Designing a nanobody against a DUF1902 domain protein

The target is a bacterial protein containing a DUF1902 domain. Its site is a stretch of beta strands, bordered by a helix and loops.

Target sequence: MAKVLKKSNDISFTTNVLVTKEDGLFVAHCLELDIVAVGETFDDAQREIVSLICAQIDYAFTNDNLDNLFHPAPPEAWQKFYKCNEQVERKYKIRHSMKNRTNPEKIIPPWLITKTCEPPNTFFYA

Starting nanobody: QVQLVESGGGLVQAGGTLKLSCAASGSSVSFLYMAWYRQAPGKQRELVASITQTGTPKYADSVKGRFTISKDNAENTLYLRMNSLKPEDTAVYYCKALSFEQGEIITYWGQGTQVTVSS

Predicted complex (target, then binder):
Amino acid sequence: MAKVLKKSNDISFTTNVLVTKEDGLFVAHCLELDIVAVGETFDDAQREIVSLICAQIDYAFTNDNLDNLFHPAPPEAWQKFYKCNEQVERKYKIRHSMKNRTNPEKIIPPWLITKTCEPPNTFFYA
Amino acid sequence: QVQLVESGGGLVQAGGTLKLSCAASGSSVSFLYMAWYRQAPGKQRELVASITQTGTPKYADSVKGRFTISKDNAENTLYLRMNSLKPEDTAVYYCKALSFEQGEIITYWGQGTQVTVSS
Repeated sequence: MAKVLKKSNDISFTTNVLVTKEDGLFVAHCLELDIVAVGETFDDAQREIVSLICAQIDYAFTNDNLDNLFHPAPPEAWQKFYKCNEQVERKYKIRHSMKNRTNPEKIIPPWLITKTCEPPNTFFYA
Repeated sequence: QVQLVESGGGLVQAGGTLKLSCAASGSSVSFLYMAWYRQAPGKQRELVASITQTGTPKYADSVKGRFTISKDNAENTLYLRMNSLKPEDTAVYYCKALSFEQGEIITYWGQGTQVTVSS
């Protein structure tokens, strides 16, 4: 599950990303938010899903809409992710719309951490 | 049901310009990825240009600098502006779109529109 981690002055939002191949395209699936992005390479798909995750987080914190942020993917996707032997962790800065905040007392995480897993080439979404 | 309908094809002289459109009808589905493919007689269908959900375009080397892909998210319409057309651009052009529906990737194809470039 996605979580907000507090360390010293670095707060992060952590998500799990499953990347699969479909018809020569890469499909990146953020499991905590149940959102999907597509790219022609692994890096393209990762960049696209990170952009979407960051936008969702910024919207939720800026508009005090956290209750609608988390929408977990179906169990089948999580099962594929948990069977992954290798995950790549990457850290991204989340750009926030600070001036338009409706609740300035909430701590907005400045960092997104993704744990991304790409299954073997014989593994496809149907 | 979602249907993709291409338009804007036709006969044009070399060096000319055409603008193709692909309208999605029958649904308010958002697309993760849209692309133009083309197929010339006797050849395999090939990717021409693509655009991602965030609006990042990519182009085949053979069309870079001449073709421009764009989309109108409000109208769910994909465009391909083709400048400096060459006889080798002659093909049926197809629209492709991917959606994420109820946990599955769904692929849609249009029926195609003919582009003929005379020398």

On the target's strands, L25, V27, V36 and V38 offer hydrophobic surface beside polar E22, H29 and D34. The helix presents E48, S51 and L52, and the loops supply E40 and P74. Numbering runs sequentially along each chain and follows no antibody scheme.

Every structure and outcome here is a computed prediction, untested by experiment. Each mutant is made from, and compared with, the template: the best design so far, initially the starting nanobody. Mutations always refer to the binder.

1. Problem: Is it true that Y33N/L98V would leave binding unaffected? Solution: No, predicted binding drops sharply. In the template, CDR1 Y33 lies against the target's L25, V38 and E40 and hydrogen-bonds to E40, while CDR3 L98 touches V38. Both replacements are smaller and may leave this patch poorly covered, but the mutant has no reliable pose in which to check.

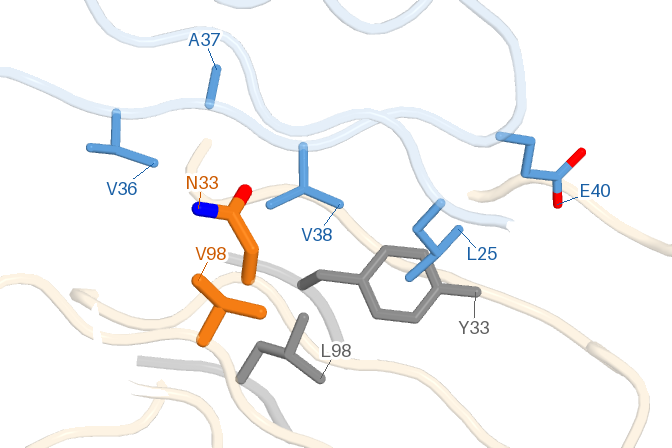
Y33N/L98V near target L25, V38 and E40, with old side chains gray, new ones orange and target residues blue. Each close-up shows one of several predicted models, with close polar atoms joined by dashes; some don't hold up in repeat predictions, and the text doesn't count them.

2. Problem: What is the expected outcome of L32Q/L98M? Solution: Probably improved binding. In CDR1, Q32 keeps leucine's contacts with the target's V36 and V38, while M98 trades V38 for L25. Flexible methionine may fit this hydrophobic surface better, and glutamine may suit a partly exposed position, though their contributions cannot be separated. This mutant becomes the template.

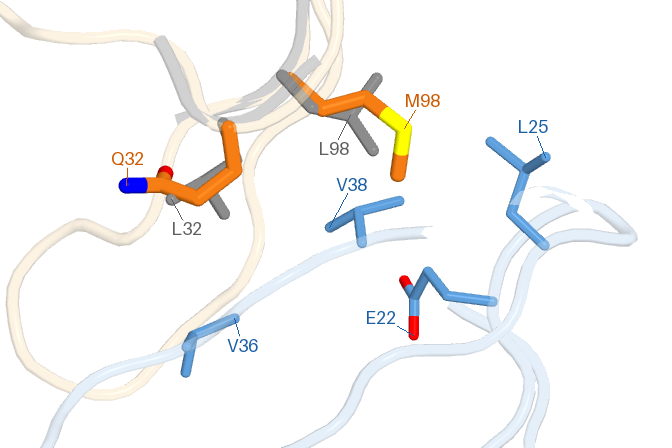
L32Q/L98M beside target E22, L25, V36 and V38.

3. Problem: Should we expect K58H/F100Y to leave binding intact, or change it? Solution: Change it for the better, the prediction says. CDR3 F100 rests on the target's D34 and V36; tyrosine keeps both contacts, adds H29, and hydrogen-bonds to H29 and D34. In CDR2, H58 gives up lysine's salt bridge to target D44 but still touches E40. Binder S50 gains packing against E40, and I105 loses E22. The new hydroxyl, meeting two polar partners, is a plausible source of the gain, though it is not tested alone. Both mutations join the template.

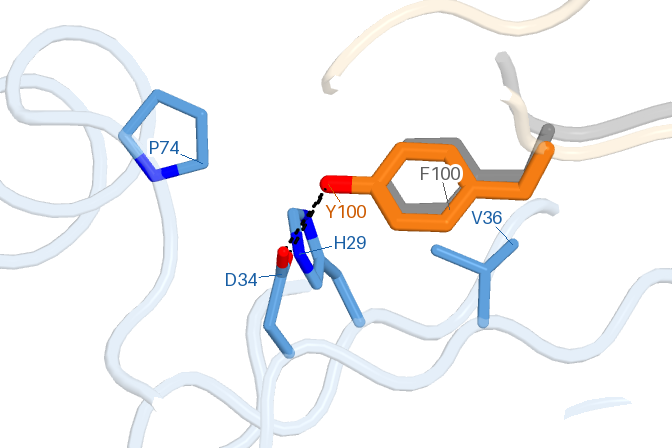
F100Y with target H29, D34 and V36.

4. Problem: What is the net effect of Q32K/Y33F on the template's binding? Solution: A large predicted loss. Phenylalanine lacks the hydroxyl that Y33 offers to target E40, and lysine brings a charge to the position facing V36 and V38. Either could be costly, and no dependable pose emerges to distinguish them.

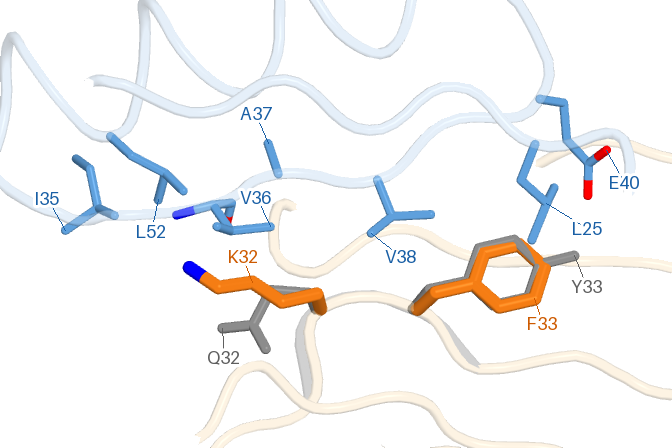
Q32K/Y33F overlaid on the template's pose, near target V36, V38 and E40.

5. Problem: What is the predicted effect of Q32L/Y100F? Solution: Negative. L32 touches the target's V36 and V38 just as glutamine does. F100 stays on D34 and V36 but loses both hydrogen bonds and its contact with H29, and binder Q53 leaves target L52. This supports a role for the tyrosine hydroxyl, although position 32 changes too.

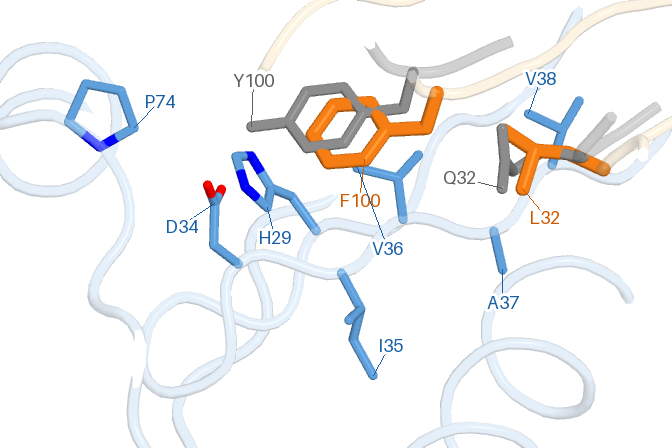
Q32L/Y100F among target H29, D34, V36 and V38.

6. Problem: What is the verdict on T52A/Q53I? Solution: About neutral for predicted binding. In CDR2, A52 still touches target E48 but loses threonine's hydrogen bond to it. I53 keeps the contact with target L52, while the backbone bond from position 53 to E48 disappears. Binder T56 picks up a hydrogen bond to E48, which may compensate. Elsewhere, I105 regains target E22 and S50 loses its packing on E40. The template stays.

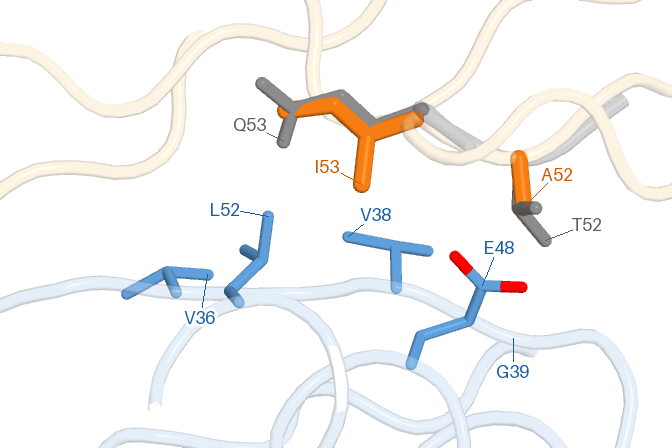
T52A/Q53I beside target E48 and L52.

7. Problem: Is it true that Q32N/E104R would leave binding unaffected? Solution: Yes, predicted binding is essentially the same. The shorter N32 exchanges packing against the target's V36 and V38 for a hydrogen bond to the V36 backbone, perhaps an even trade. CDR3 position 104 makes no consistent target contact with either charge. Neither mutation is kept.

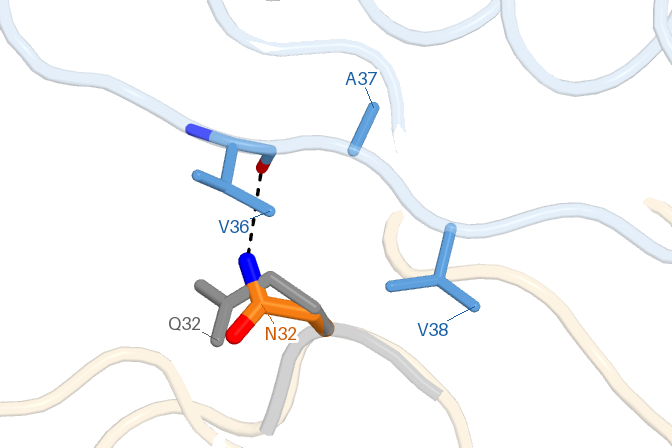
Q32N alongside target V36, A37 and V38.

8. Problem: What is the expected outcome of T54S/G103I? Solution: Probably much weaker binding, with no trustworthy pose. CDR2 T54 packs against target E48 and hydrogen-bonds to it through both backbone and side chain; serine retains the hydroxyl but lacks the methyl. CDR3 G103 only grazes target P74, yet a branched side chain could crowd it or restrict a loop shape that glycine allows. Either mutation may be responsible.

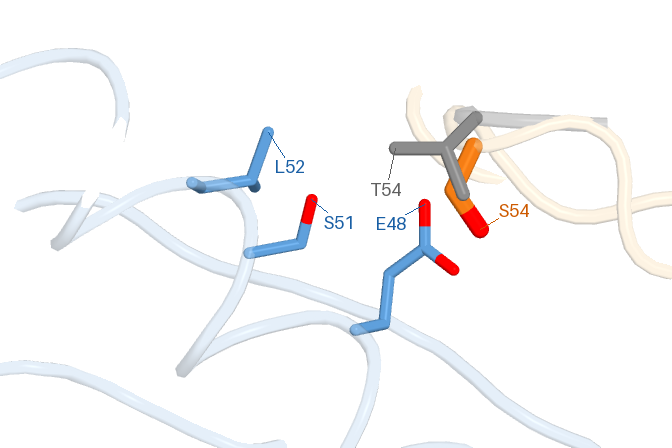
T54S overlaid on the template's pose, near target E48, S51 and L52.

9. Problem: Should we expect S50A/H58L to leave binding intact, or change it? Solution: Change it, much for the worse in the prediction. Both CDR2 residues touch target E40 in the template, and S50 hydrogen-bonds to it. Nonpolar replacements would leave that carboxylate with fewer polar neighbours, a possible reason why no convincing complex is modelled.

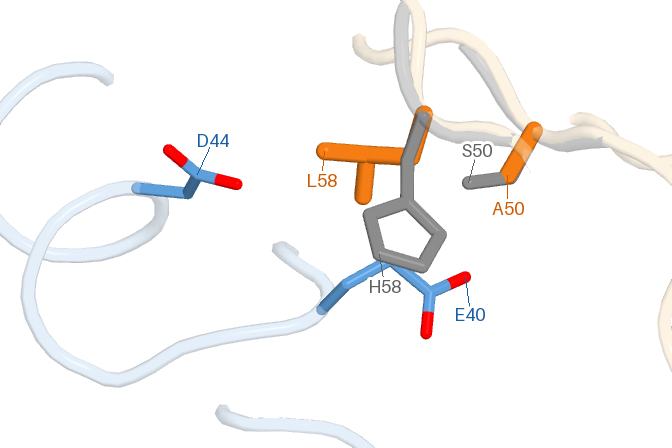
S50A/H58L overlaid on the template's pose, near target E40 and D44.

10. Problem: What is the net effect of Q32R/K96R? Solution: A heavy loss in predicted binding, and the pose becomes uncertain. Arginine replaces Q32 against the target's V36 and V38, echoing the lysine of mutant 4, so a long cation may be unwelcome there. However, CDR3 K96, which just brushes target L25, also becomes bulkier and could share the blame.

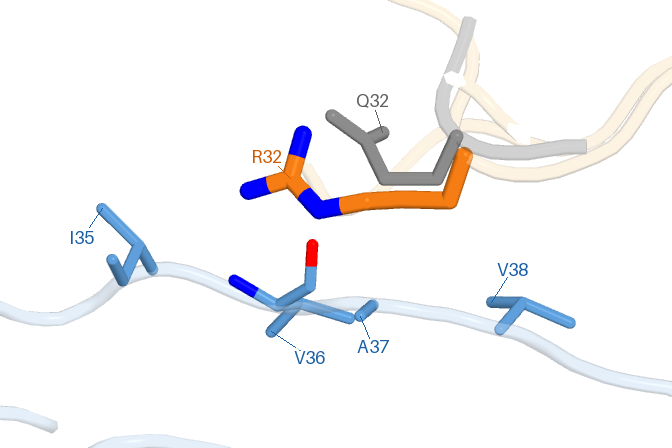
Q32R overlaid on the template's pose, near target V36 and V38.

11. Problem: What is the predicted effect of K96R/G103Y? Solution: Negative, and strongly so. The template's K96 and G103 make only marginal contact with target L25 and P74, and the mutant has no reliable pose, so contacts explain little. Larger side chains may disturb the shape of CDR3.

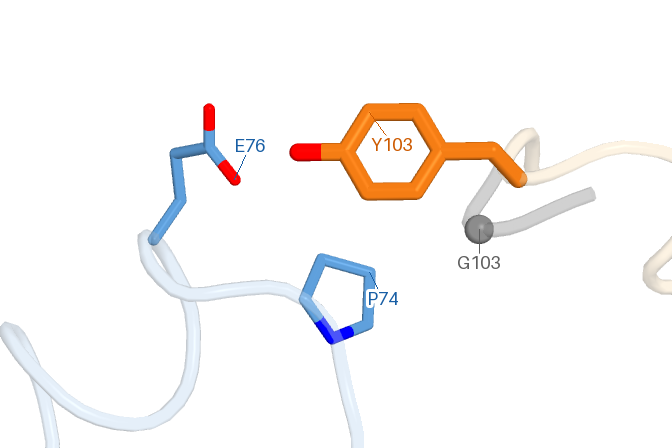
G103Y overlaid on the template's pose, near target P74 and E76.

12. Problem: What is the verdict on T52V/T54I? Solution: Highly detrimental to predicted binding. Both side-chain hydrogen bonds to target E48 vanish. V52 still touches E48, and I54 keeps its backbone bond to it while now packing against target S51 and L52. Binder G55 adds a backbone bond to E48, and S50 loses its packing on E40. Since mutant 6 tolerates losing the hydroxyl at 52, the likelier trouble is losing both, or the added bulk.

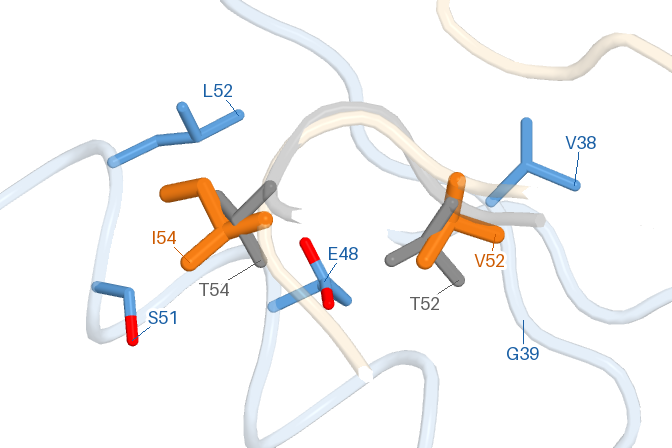
T52V/T54I beside target E48, S51 and L52.

13. Problem: Is it true that S50L/I105T would leave binding unaffected? Solution: No, predicted binding falls steeply, and the nanobody shifts. L50 touches target L25 instead of bonding to E40, while CDR3 T105 loses isoleucine's hold on target V27. Binder Y33 loses E40, and Q32 loses V38. A new contact from H58 to target D44 and a salt bridge from K96 to target D23 apparently cannot make up for this.

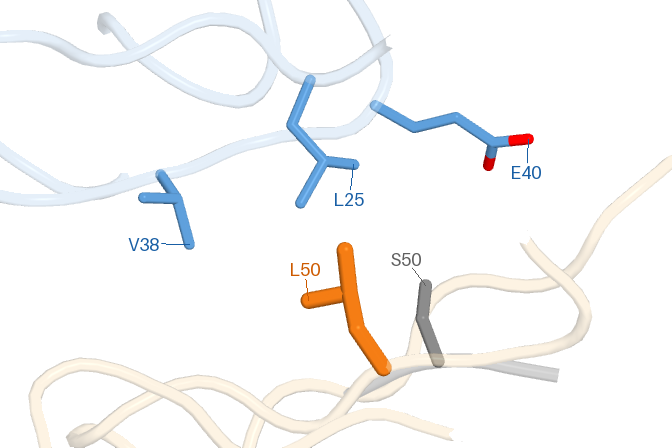
S50L with target L25, V38 and E40.

14. Problem: What is the expected outcome of Y33S/T56L? Solution: Probably greatly diminished binding, in a different pose. S33 hydrogen-bonds to target E48, abandoning tyrosine's place on L25, V38 and E40. CDR2 position 56, which hardly reaches E48 as threonine, now meets L25 and E40 as leucine. Losing the aromatic ring may free the binder to settle into a poorer arrangement.

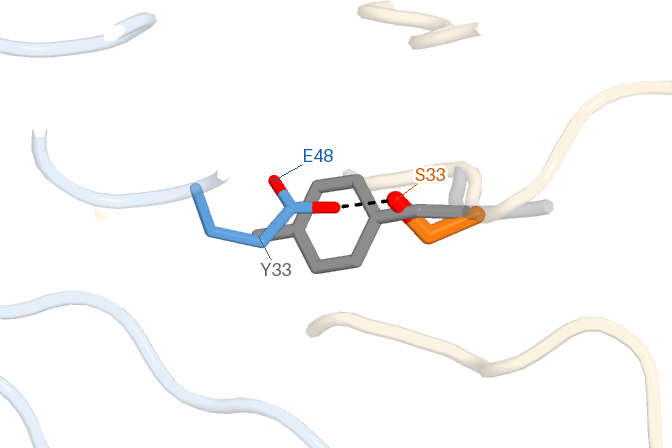
Y33S near target E48, with the template overlaid on the mutant's pose.

15. Problem: Should we expect Y100G/G103S to leave binding intact, or change it? Solution: Change it, with a severe predicted decline and no credible pose. Glycine removes the whole side chain that engages the target's H29, D34 and V36. That seems the obvious cost, although serine also replaces the glycine beside target P74.

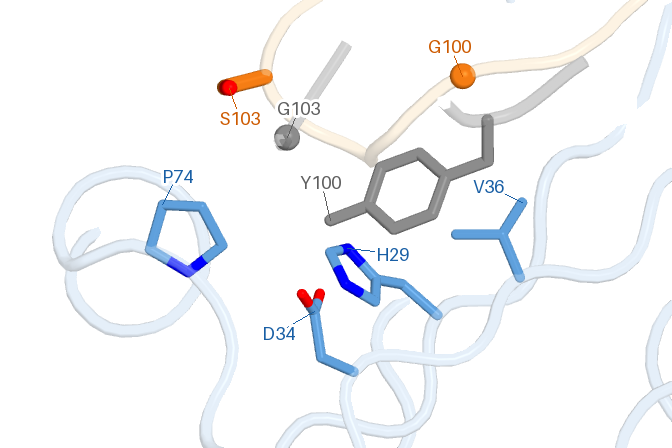
Y100G/G103S overlaid on the template's pose, near target H29, D34, V36 and P74.

16. Problem: What is the net effect of Y100K/I105Y? Solution: A large loss in predicted binding. Lysine could in principle pair with target D34, but it cannot reproduce tyrosine's flat ring against H29 and V36. Tyrosine may also be too big for the place I105 occupies on target V27. With no settled pose, both explanations remain tentative.

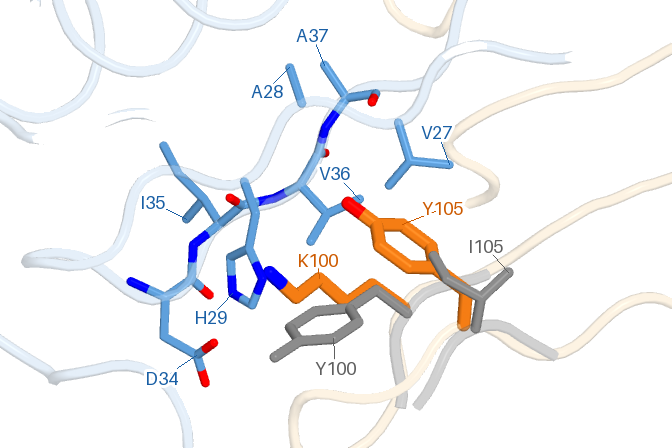
Y100K/I105Y overlaid on the template's pose, near target V27, H29, D34 and V36.

The best design overall is mutant 3, carrying L32Q/K58H/L98M/F100Y. It is predicted to bind far better than the starting nanobody, with a confidently modelled interface.

Final sequence: QVQLVESGGGLVQAGGTLKLSCAASGSSVSFQYMAWYRQAPGKQRELVASITQTGTPHYADSVKGRFTISKDNAENTLYLRMNSLKPEDTAVYYCKAMSYEQGEIITYWGQGTQVTVSS

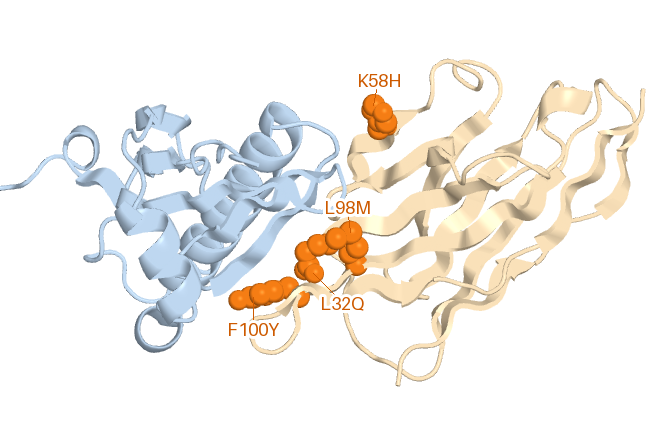
The whole final complex, with the target pale blue, the binder pale orange and the side chains that differ from the start as orange spheres.

What does this target want from a binder? The predictions favor hydrophobic cover for its strands, with hydroxyls placed to meet the surrounding acids. Tyrosine suits binder position 33, spanning target L25, V38 and E40, and position 100, spanning H29, D34 and V36. Binder M98 and I105 cover target L25 and V27, and a neutral amide at 32 sits well beside V36. In CDR2, the predictions favor S50 and H58 at target E40, and T54 with a second hydroxyl donor, such as T52, at target E48. Positions 53 and 104 appear more forgiving.

Because every mutant pairs two mutations, the warnings for individual positions are inferences. The predictions argue against replacing either tyrosine, putting a positive charge at 32, enlarging G103 or K96, and surrounding the target's E40 or E48 with nonpolar side chains in place of their hydrogen-bond partners.